Side-chain changes in a nanobody designed against HypA

Target, the hydrogenase maturation nickel metallochaperone HypA from Pseudomonadota: MHEQHLMQDVMRQIESVASREQAGEILRVRVWLGALSHFSAASFTEHFRRLAAGSCMQNASLELTKSEDIHHPDAQGVIIESIDVSPPVAGREDTKMTCSRSREC

Starting nanobody: QVQLQESGGGLVQAGGSLRLSCAASGITLSSYNAAWYRQTPGKQRERIAIIGRFGATDYVDSVKGRFTISRDDAKNTMYLQMNSLIPEDTAVYYCNLYRYGNDGNEDFWGRGTQVTVSS

Computed backbone of the complex, before any changes:
């Protein structure tokens, strides 16, 4: 339940960035995992890959840092540190603000 | 077979509100991104609002603050709440569902519903 909501929020934040940047796809996502979050690097990766299927994030590389600082103000959560995007692919030219890609991204 | 059914269009006075609905059948809405488009005669169809699978939204400037896109995946329906309508909002409104696939993208359209805003 809490992991599902946190993961959905992460995915929504990435989706929002893709929309604002009119990105064709997400190339890389860097995420900081709080020491008291319920995620390991492995569990975060598993959740991310399952949810990213069929989205502009489906082929993104994922770089994770798990914090050991239990006193960090954000220790119970996760922080998206950066998102690398590509430009839109030629031939997919609607005016969408979200990812819009052919198979050949 | 996939069908998208728009409803909620009609005639409304300027300053009024309408809520458009798009009911999907033959597919599961939660697997798709959704958008509303509109078209006036002689012009290209314009995408005015988007809601992603994870709930991110975006709008063209002409409707920001007045229109709100939403989705109810449990009811397999998406919505466009249209407030503070002006005559320039008069158009045929279409719902659109789309998603990415490794074999190519999927793209479905409704038949459209007329919205007419009188001064």

Residues are numbered sequentially along each chain, not by an antibody scheme. The site is a helical stretch of HypA from Met11 to Arg20, together with Leu51 and the loop after it. In the starting design, the nanobody's CDR2 lies against the helix and reaches that loop, while CDR3 meets the target at Ser55, Cys56 and Gln58.

All structures and outcomes here are computed predictions, not measurements. Each step makes one substitution in the incumbent, the best design so far, and is compared with it.

What does G55A, in CDR2, do to the starting design?

Result: Predicted binding is about the same, and the incumbent stays. The pose shifts, but the binder's Ala55 makes the same backbone hydrogen bond to target Glu15 as glycine does. A main-chain bond needs no particular side chain, which may explain why the added methyl group matters little.

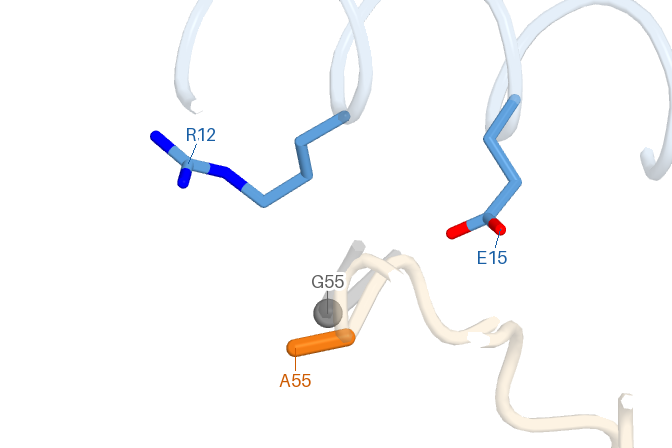
G55A near target Arg12 and Glu15, with the old side chain in gray, the new one in orange and target residues in blue. Here and below, any dashes link polar atoms that lie close in one sampled model; only those that persist from model to model count as bonds in the text.

How does F54G, also in CDR2, fare?

Result: It is predicted to impair binding severely. The binder's Phe54 rests against target Met11, Arg12, Glu15, Leu51 and Met57, and its backbone hydrogen-bonds to Arg12 and Glu15. With glycine, no reliable pose emerges. The ring probably anchors the loop on the greasy patch formed by the leucine and two methionines.

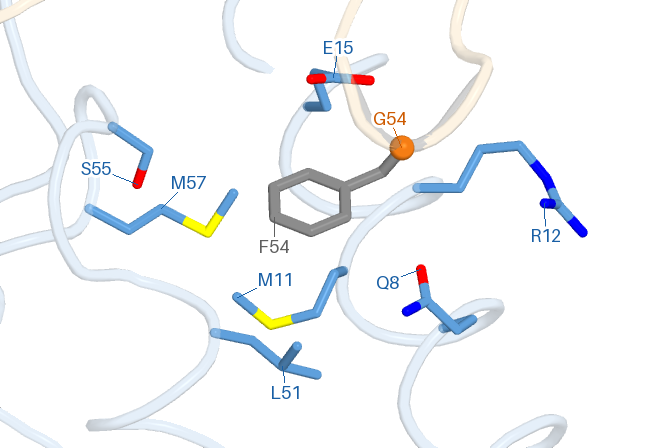
F54G laid onto the earlier pose, with target Met11, Arg12, Glu15, Leu51 and Met57.

What happens with Y98W in CDR3?

Result: The substitution is computed to be unfavorable. The binder's Tyr98 has no consistent contact with HypA, yet tryptophan leaves the docking uncertain. No lost contact accounts for this, though the larger ring might disturb CDR3.

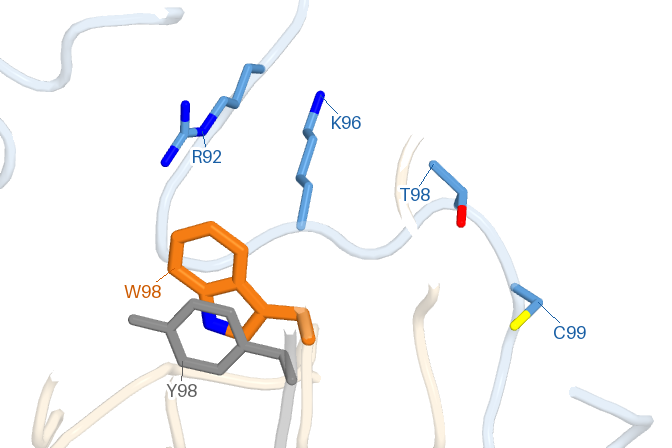
Y98W with target Arg92, Lys96, Thr98 and Cys99.

What is the effect of F54M in CDR2?

Result: The calculation strongly disfavors it. The packing of the binder's Phe54 against target Met11, Leu51 and Met57 gives way to an unresolved pose. Methionine is hydrophobic but flexible and lacks a flat face, so greasiness alone appears insufficient here.

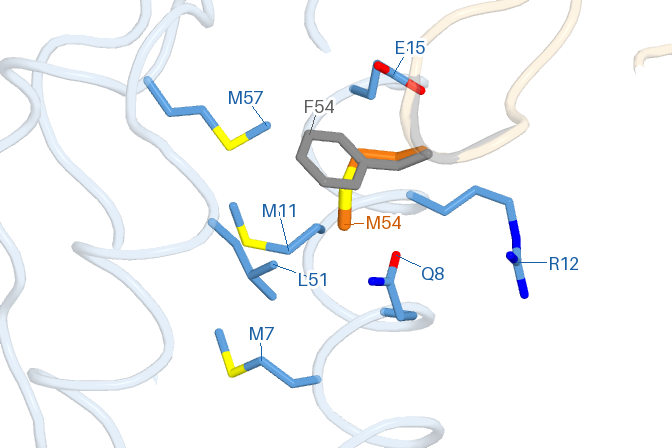
F54M laid onto the earlier pose, with target Met11, Glu15, Leu51 and Met57.

How does R53K in CDR2 compare?

Result: It makes little difference to predicted binding and is not kept. The binder's Arg53 bonds through its backbone to target Glu15 and also hydrogen-bonds to the backbone of target Ala53. Lysine retains both and adds a bond to the backbone of target Leu51, while in the shifted pose binder Tyr100 gains contact with target Gly54. Either long, positive side chain seems able to reach the target's main chain.

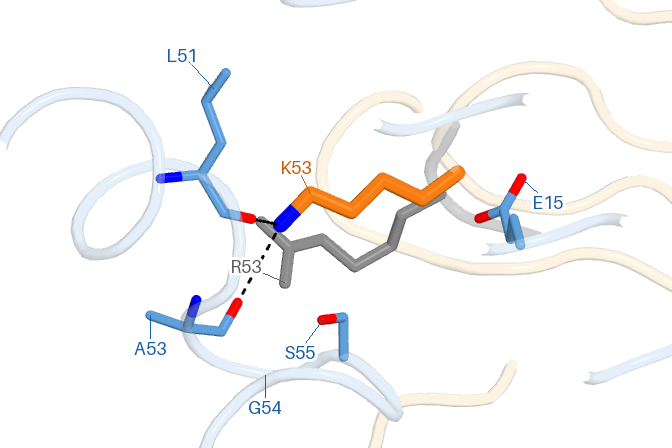
R53K with target Glu15, Leu51, Ala53, Gly54 and Ser55.

What follows from G52R in CDR2?

Result: Binding is predicted to weaken. The binder's Gly52 only grazes target Glu15, and the arginine variant has no dependable pose. A positive charge near glutamate can be attractive, but there may be too little room for this side chain.

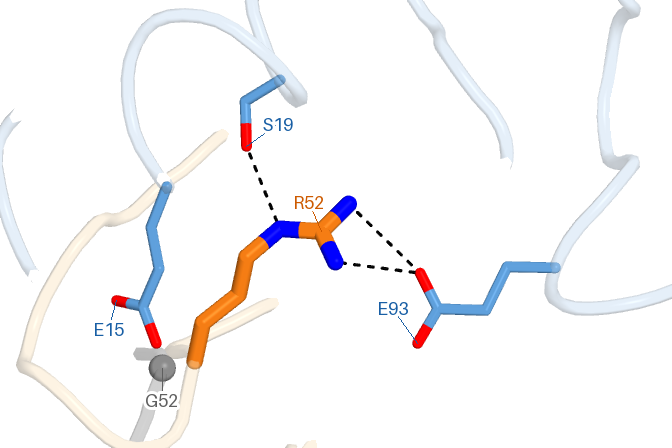
G52R with target Glu15, Ser19 and Glu93.

What does Y100K in CDR3 do?

Result: It is predicted to improve binding and becomes the incumbent. The binder's Tyr100 lies against target Ser55 and Cys56, whereas lysine only brushes target Gly24 and Gly54 in a shifted pose. These sparser contacts do not explain the gain. Possibly, removing the ring lets the nanobody settle differently.

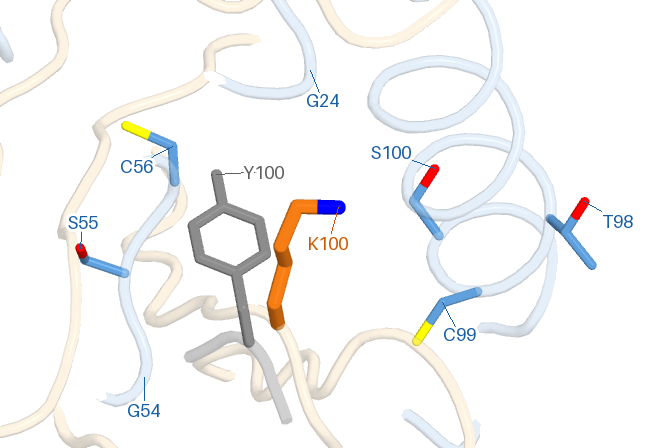
Y100K with target Gly24, Gly54, Ser55 and Cys56.

How does the design respond to F54Y in CDR2?

Result: This is computed to be highly unfavorable. The binder's Phe54 still occupies the patch around target Met11, Leu51 and Met57, and tyrosine yields no reliable pose. The two differ only by a hydroxyl, which suggests that the patch lacks either the space or a partner for a polar tip.

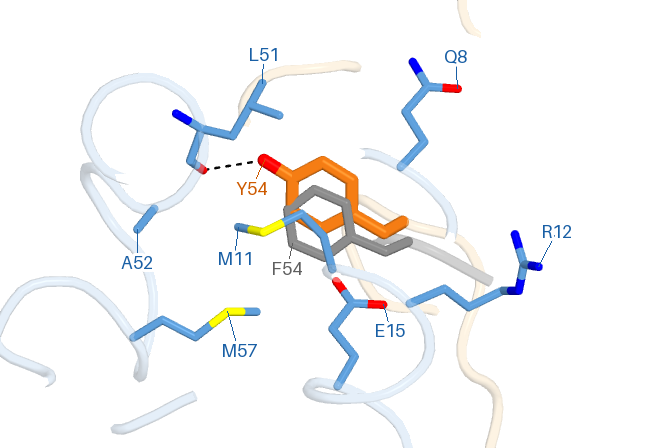
F54Y with target Met11, Glu15, Leu51 and Met57.

What happens with A35W in CDR1?

Result: It is predicted to weaken binding greatly. The binder's Ala35 makes no regular contact with HypA, but with tryptophan the docking becomes uncertain. The cause may be crowding within the nanobody, since no target contact explains it.

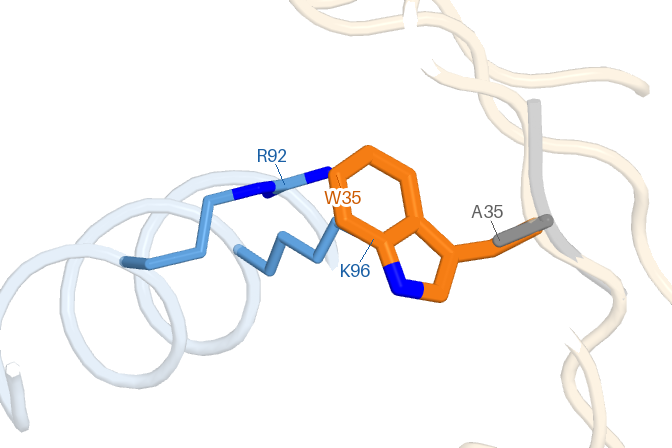
A35W laid onto the earlier pose, with target Arg92 and Lys96.

How does D58I in CDR2 fare?

Result: The calculation disfavors it. The binder's Asp58, hydrogen-bonded to target Ser19 at the start, touches it only lightly in the incumbent. Isoleucine gives no settled pose. A branched hydrocarbon is plausibly a poor neighbor for the polar Ser19 and Arg20 of the target.

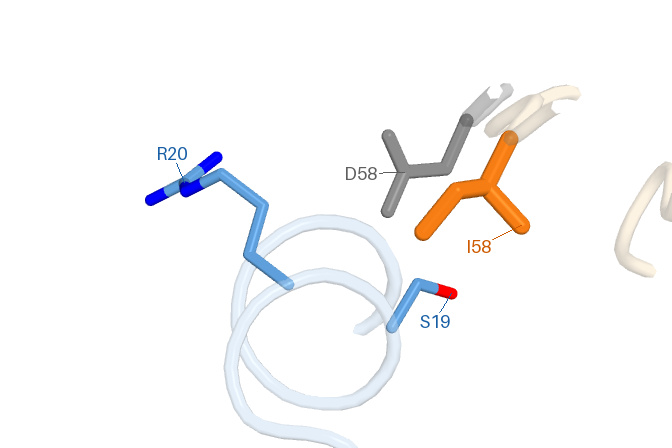
D58I with target Ser19 and Arg20.

What is the effect of I50A in CDR2?

Result: Predicted binding is essentially unchanged, so isoleucine stays. The binder's Ile50 just reaches target Ser19; alanine loses that contact, and the pose shifts. So faint a contact appears to contribute little.

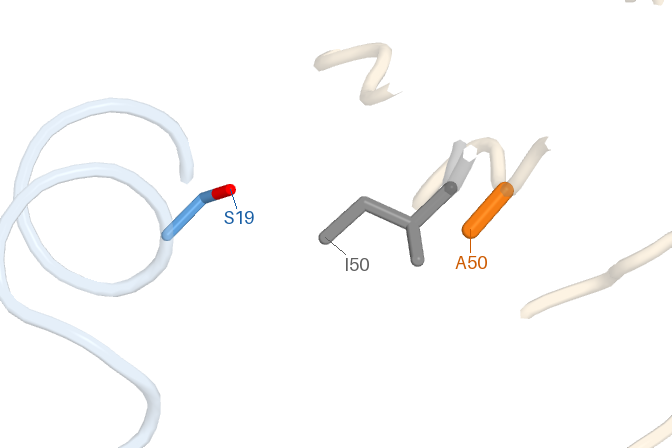
I50A with target Ser19.

What follows from Y98R in CDR3?

Result: The calculation favors it, and it joins Y100K in the incumbent. The binder's Tyr98 by now lies against target Arg92. In a shifted pose, arginine instead packs against target Ser102 and Glu104, hydrogen-bonding to Ser102 and to the backbone of Glu104. Binder Lys100 also gains a backbone-to-backbone bond with target Gly54 and contact with target Ser55. A flexible donor of several hydrogen bonds may suit HypA's polar C-terminal stretch better than tyrosine or tryptophan, though the gain could also come from the repositioning.

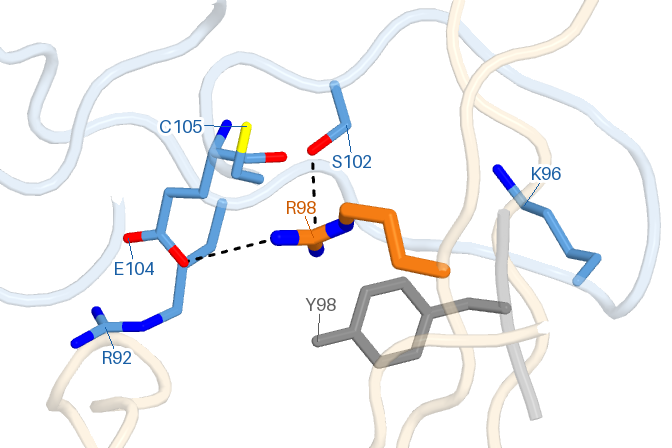
Y98R with target Arg92, Ser102 and Glu104.

What does G52V in CDR2 do?

Result: Binding is predicted to be badly impaired. The binder's Gly52 again only skims target Glu15, and valine leaves no trustworthy pose. Since a long, charged side chain and a short, branched one both fare poorly, the likely requirement is glycine's small size or backbone freedom.

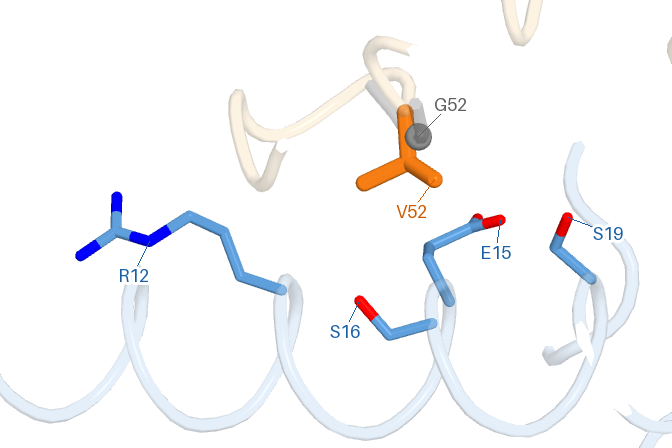
G52V with target Arg12, Glu15, Ser16 and Ser19.

How does F54E in CDR2 compare?

Result: It is strongly disfavored by the calculation. The binder's Phe54 covers target Met11, Leu51 and Met57 and also touches Arg12 and Glu15, while the glutamate variant finds no clear pose. Burying a negative charge on a nonpolar patch, beside the target's own Glu15, would probably be costly.

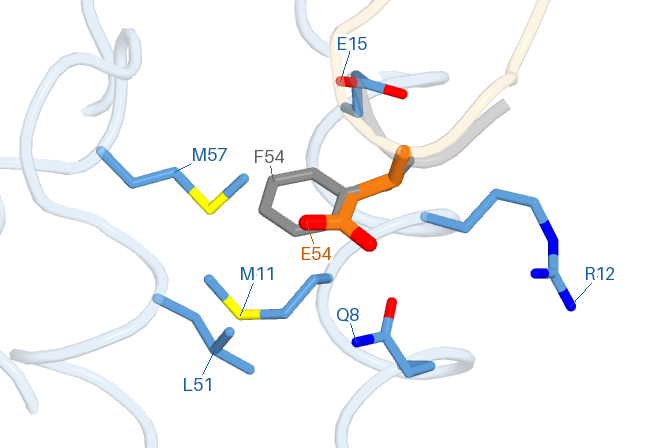
F54E laid onto the earlier pose, with target Met11, Arg12, Glu15, Leu51 and Met57.

What happens with A56G in CDR2?

Result: It is predicted to strengthen binding and is carried forward. The binder's Ala56 presses on target Glu15 and Ser16; glycine gives up that packing but keeps the backbone bond to Glu15. Binder Thr57 gains a backbone bond to target Ser16, and binder Asp58 gains contact with target Arg20, although binder Lys100 loses its bond to target Gly54. Removing the methyl group may let CDR2 lie closer along the helix.

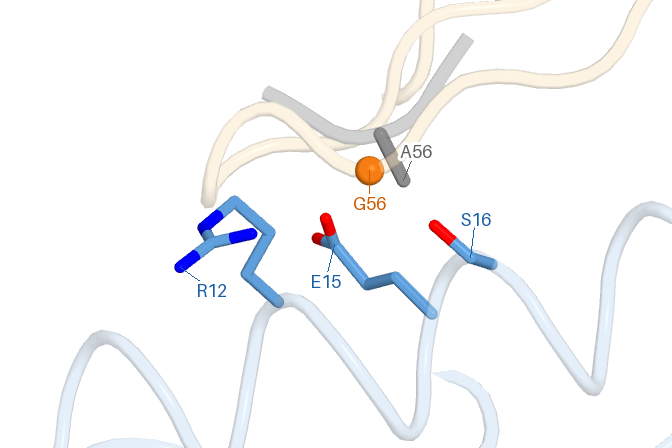
A56G with target Arg12, Glu15 and Ser16.

How does the design respond to G55N in CDR2?

Result: The substitution is computed to be favorable and enters the incumbent. The binder's Asn55 keeps glycine's backbone bond to target Glu15, the pose shifts, and binder Lys100 loses contact with target Gln58. No new contact explains the gain. Asparagine often fits tight turns and might steady this one, but alanine is tolerated in the starting design, so the position does not seem strict.

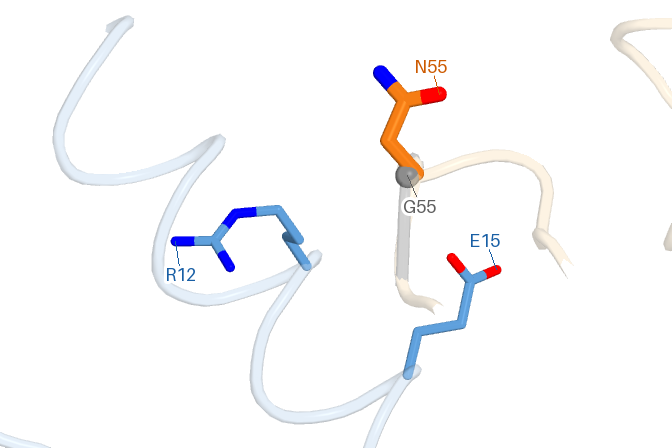
G55N with target Arg12 and Glu15, the old binder laid onto the new pose.

What is the effect of D58G in CDR2?

Result: It is predicted to impair binding. The binder's Asp58 now rests against target Ser19 and Arg20, which glycine hardly reaches in its shifted pose. Together with the isoleucine result, this suggests a preference for a polar side chain, perhaps a negative one beside the arginine.

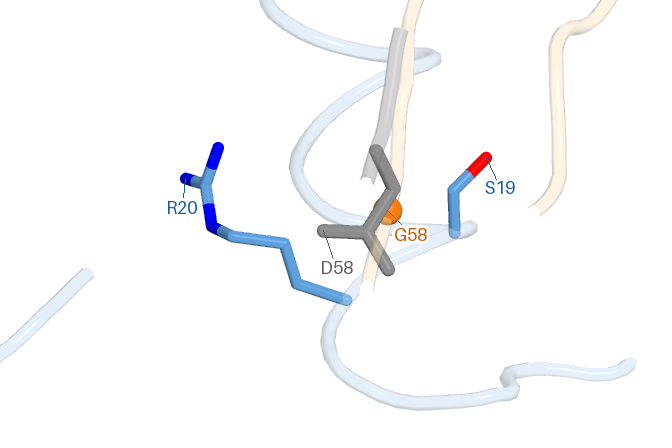
D58G with target Ser19 and Arg20.

How does F54N in CDR2 fare?

Result: Predicted binding weakens sharply. The binder's Phe54 packs against target Met11, Glu15, Leu51 and Met57, whereas asparagine produces no reliable pose. A short, polar amide presumably cannot cover the patch as the ring does.

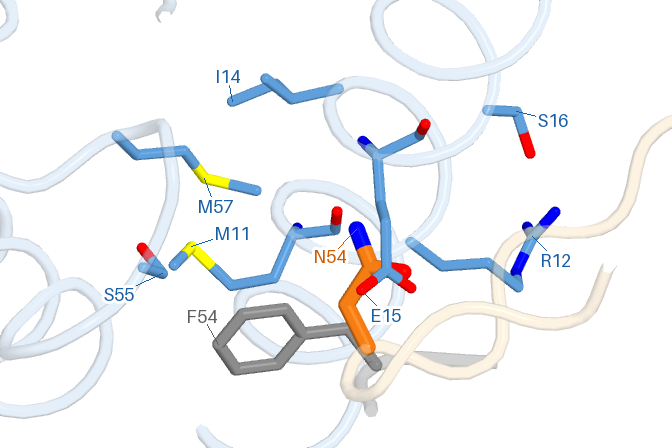
F54N laid onto the earlier pose, with target Met11, Glu15 and Met57.

The best design overall carries G55N, A56G, Y98R and Y100K: QVQLQESGGGLVQAGGSLRLSCAASGITLSSYNAAWYRQTPGKQRERIAIIGRFNGTDYVDSVKGRFTISRDDAKNTMYLQMNSLIPEDTAVYYCNLRRKGNDGNEDFWGRGTQVTVSS

It is predicted to bind far better than the starting nanobody, although confidence in its modelled interface is only moderate.

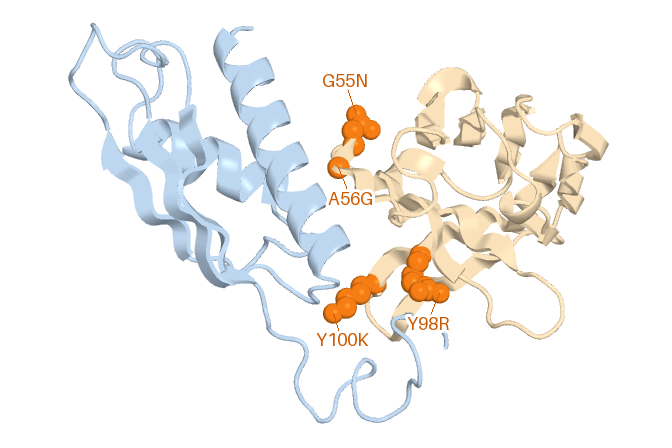
The final complex, with HypA in pale blue, the nanobody in pale orange and the side chains that differ from the start as orange spheres.

The predictions favor an interface carried by CDR2. At binder position 54 they want phenylalanine, set against target Met11, Leu51 and Met57; glycine, methionine, tyrosine, glutamate and asparagine are all strongly disfavored. Around it, the backbone of binder residues 53 to 56 hydrogen-bonds to target Glu15, and that of binder Thr57 to target Ser16. Glycine is preferred at binder positions 52 and 56, and asparagine at 55.

At the edges, the calculation favors polar side chains. Arginine or lysine at binder position 53 reaches the backbone of target Leu51, binder Asp58 lies against target Ser19 and Arg20, and the framework's Arg47 bonds to the backbone of target Ser19. In CDR3, Arg98 and Lys100 are favored over tyrosine, but neither is among the final design's main contacts, so their role is less certain.

The predictions argue against replacing the binder's Phe54, adding a side chain at its position 52, putting isoleucine or glycine at 58, or placing tryptophan at 35 or 98.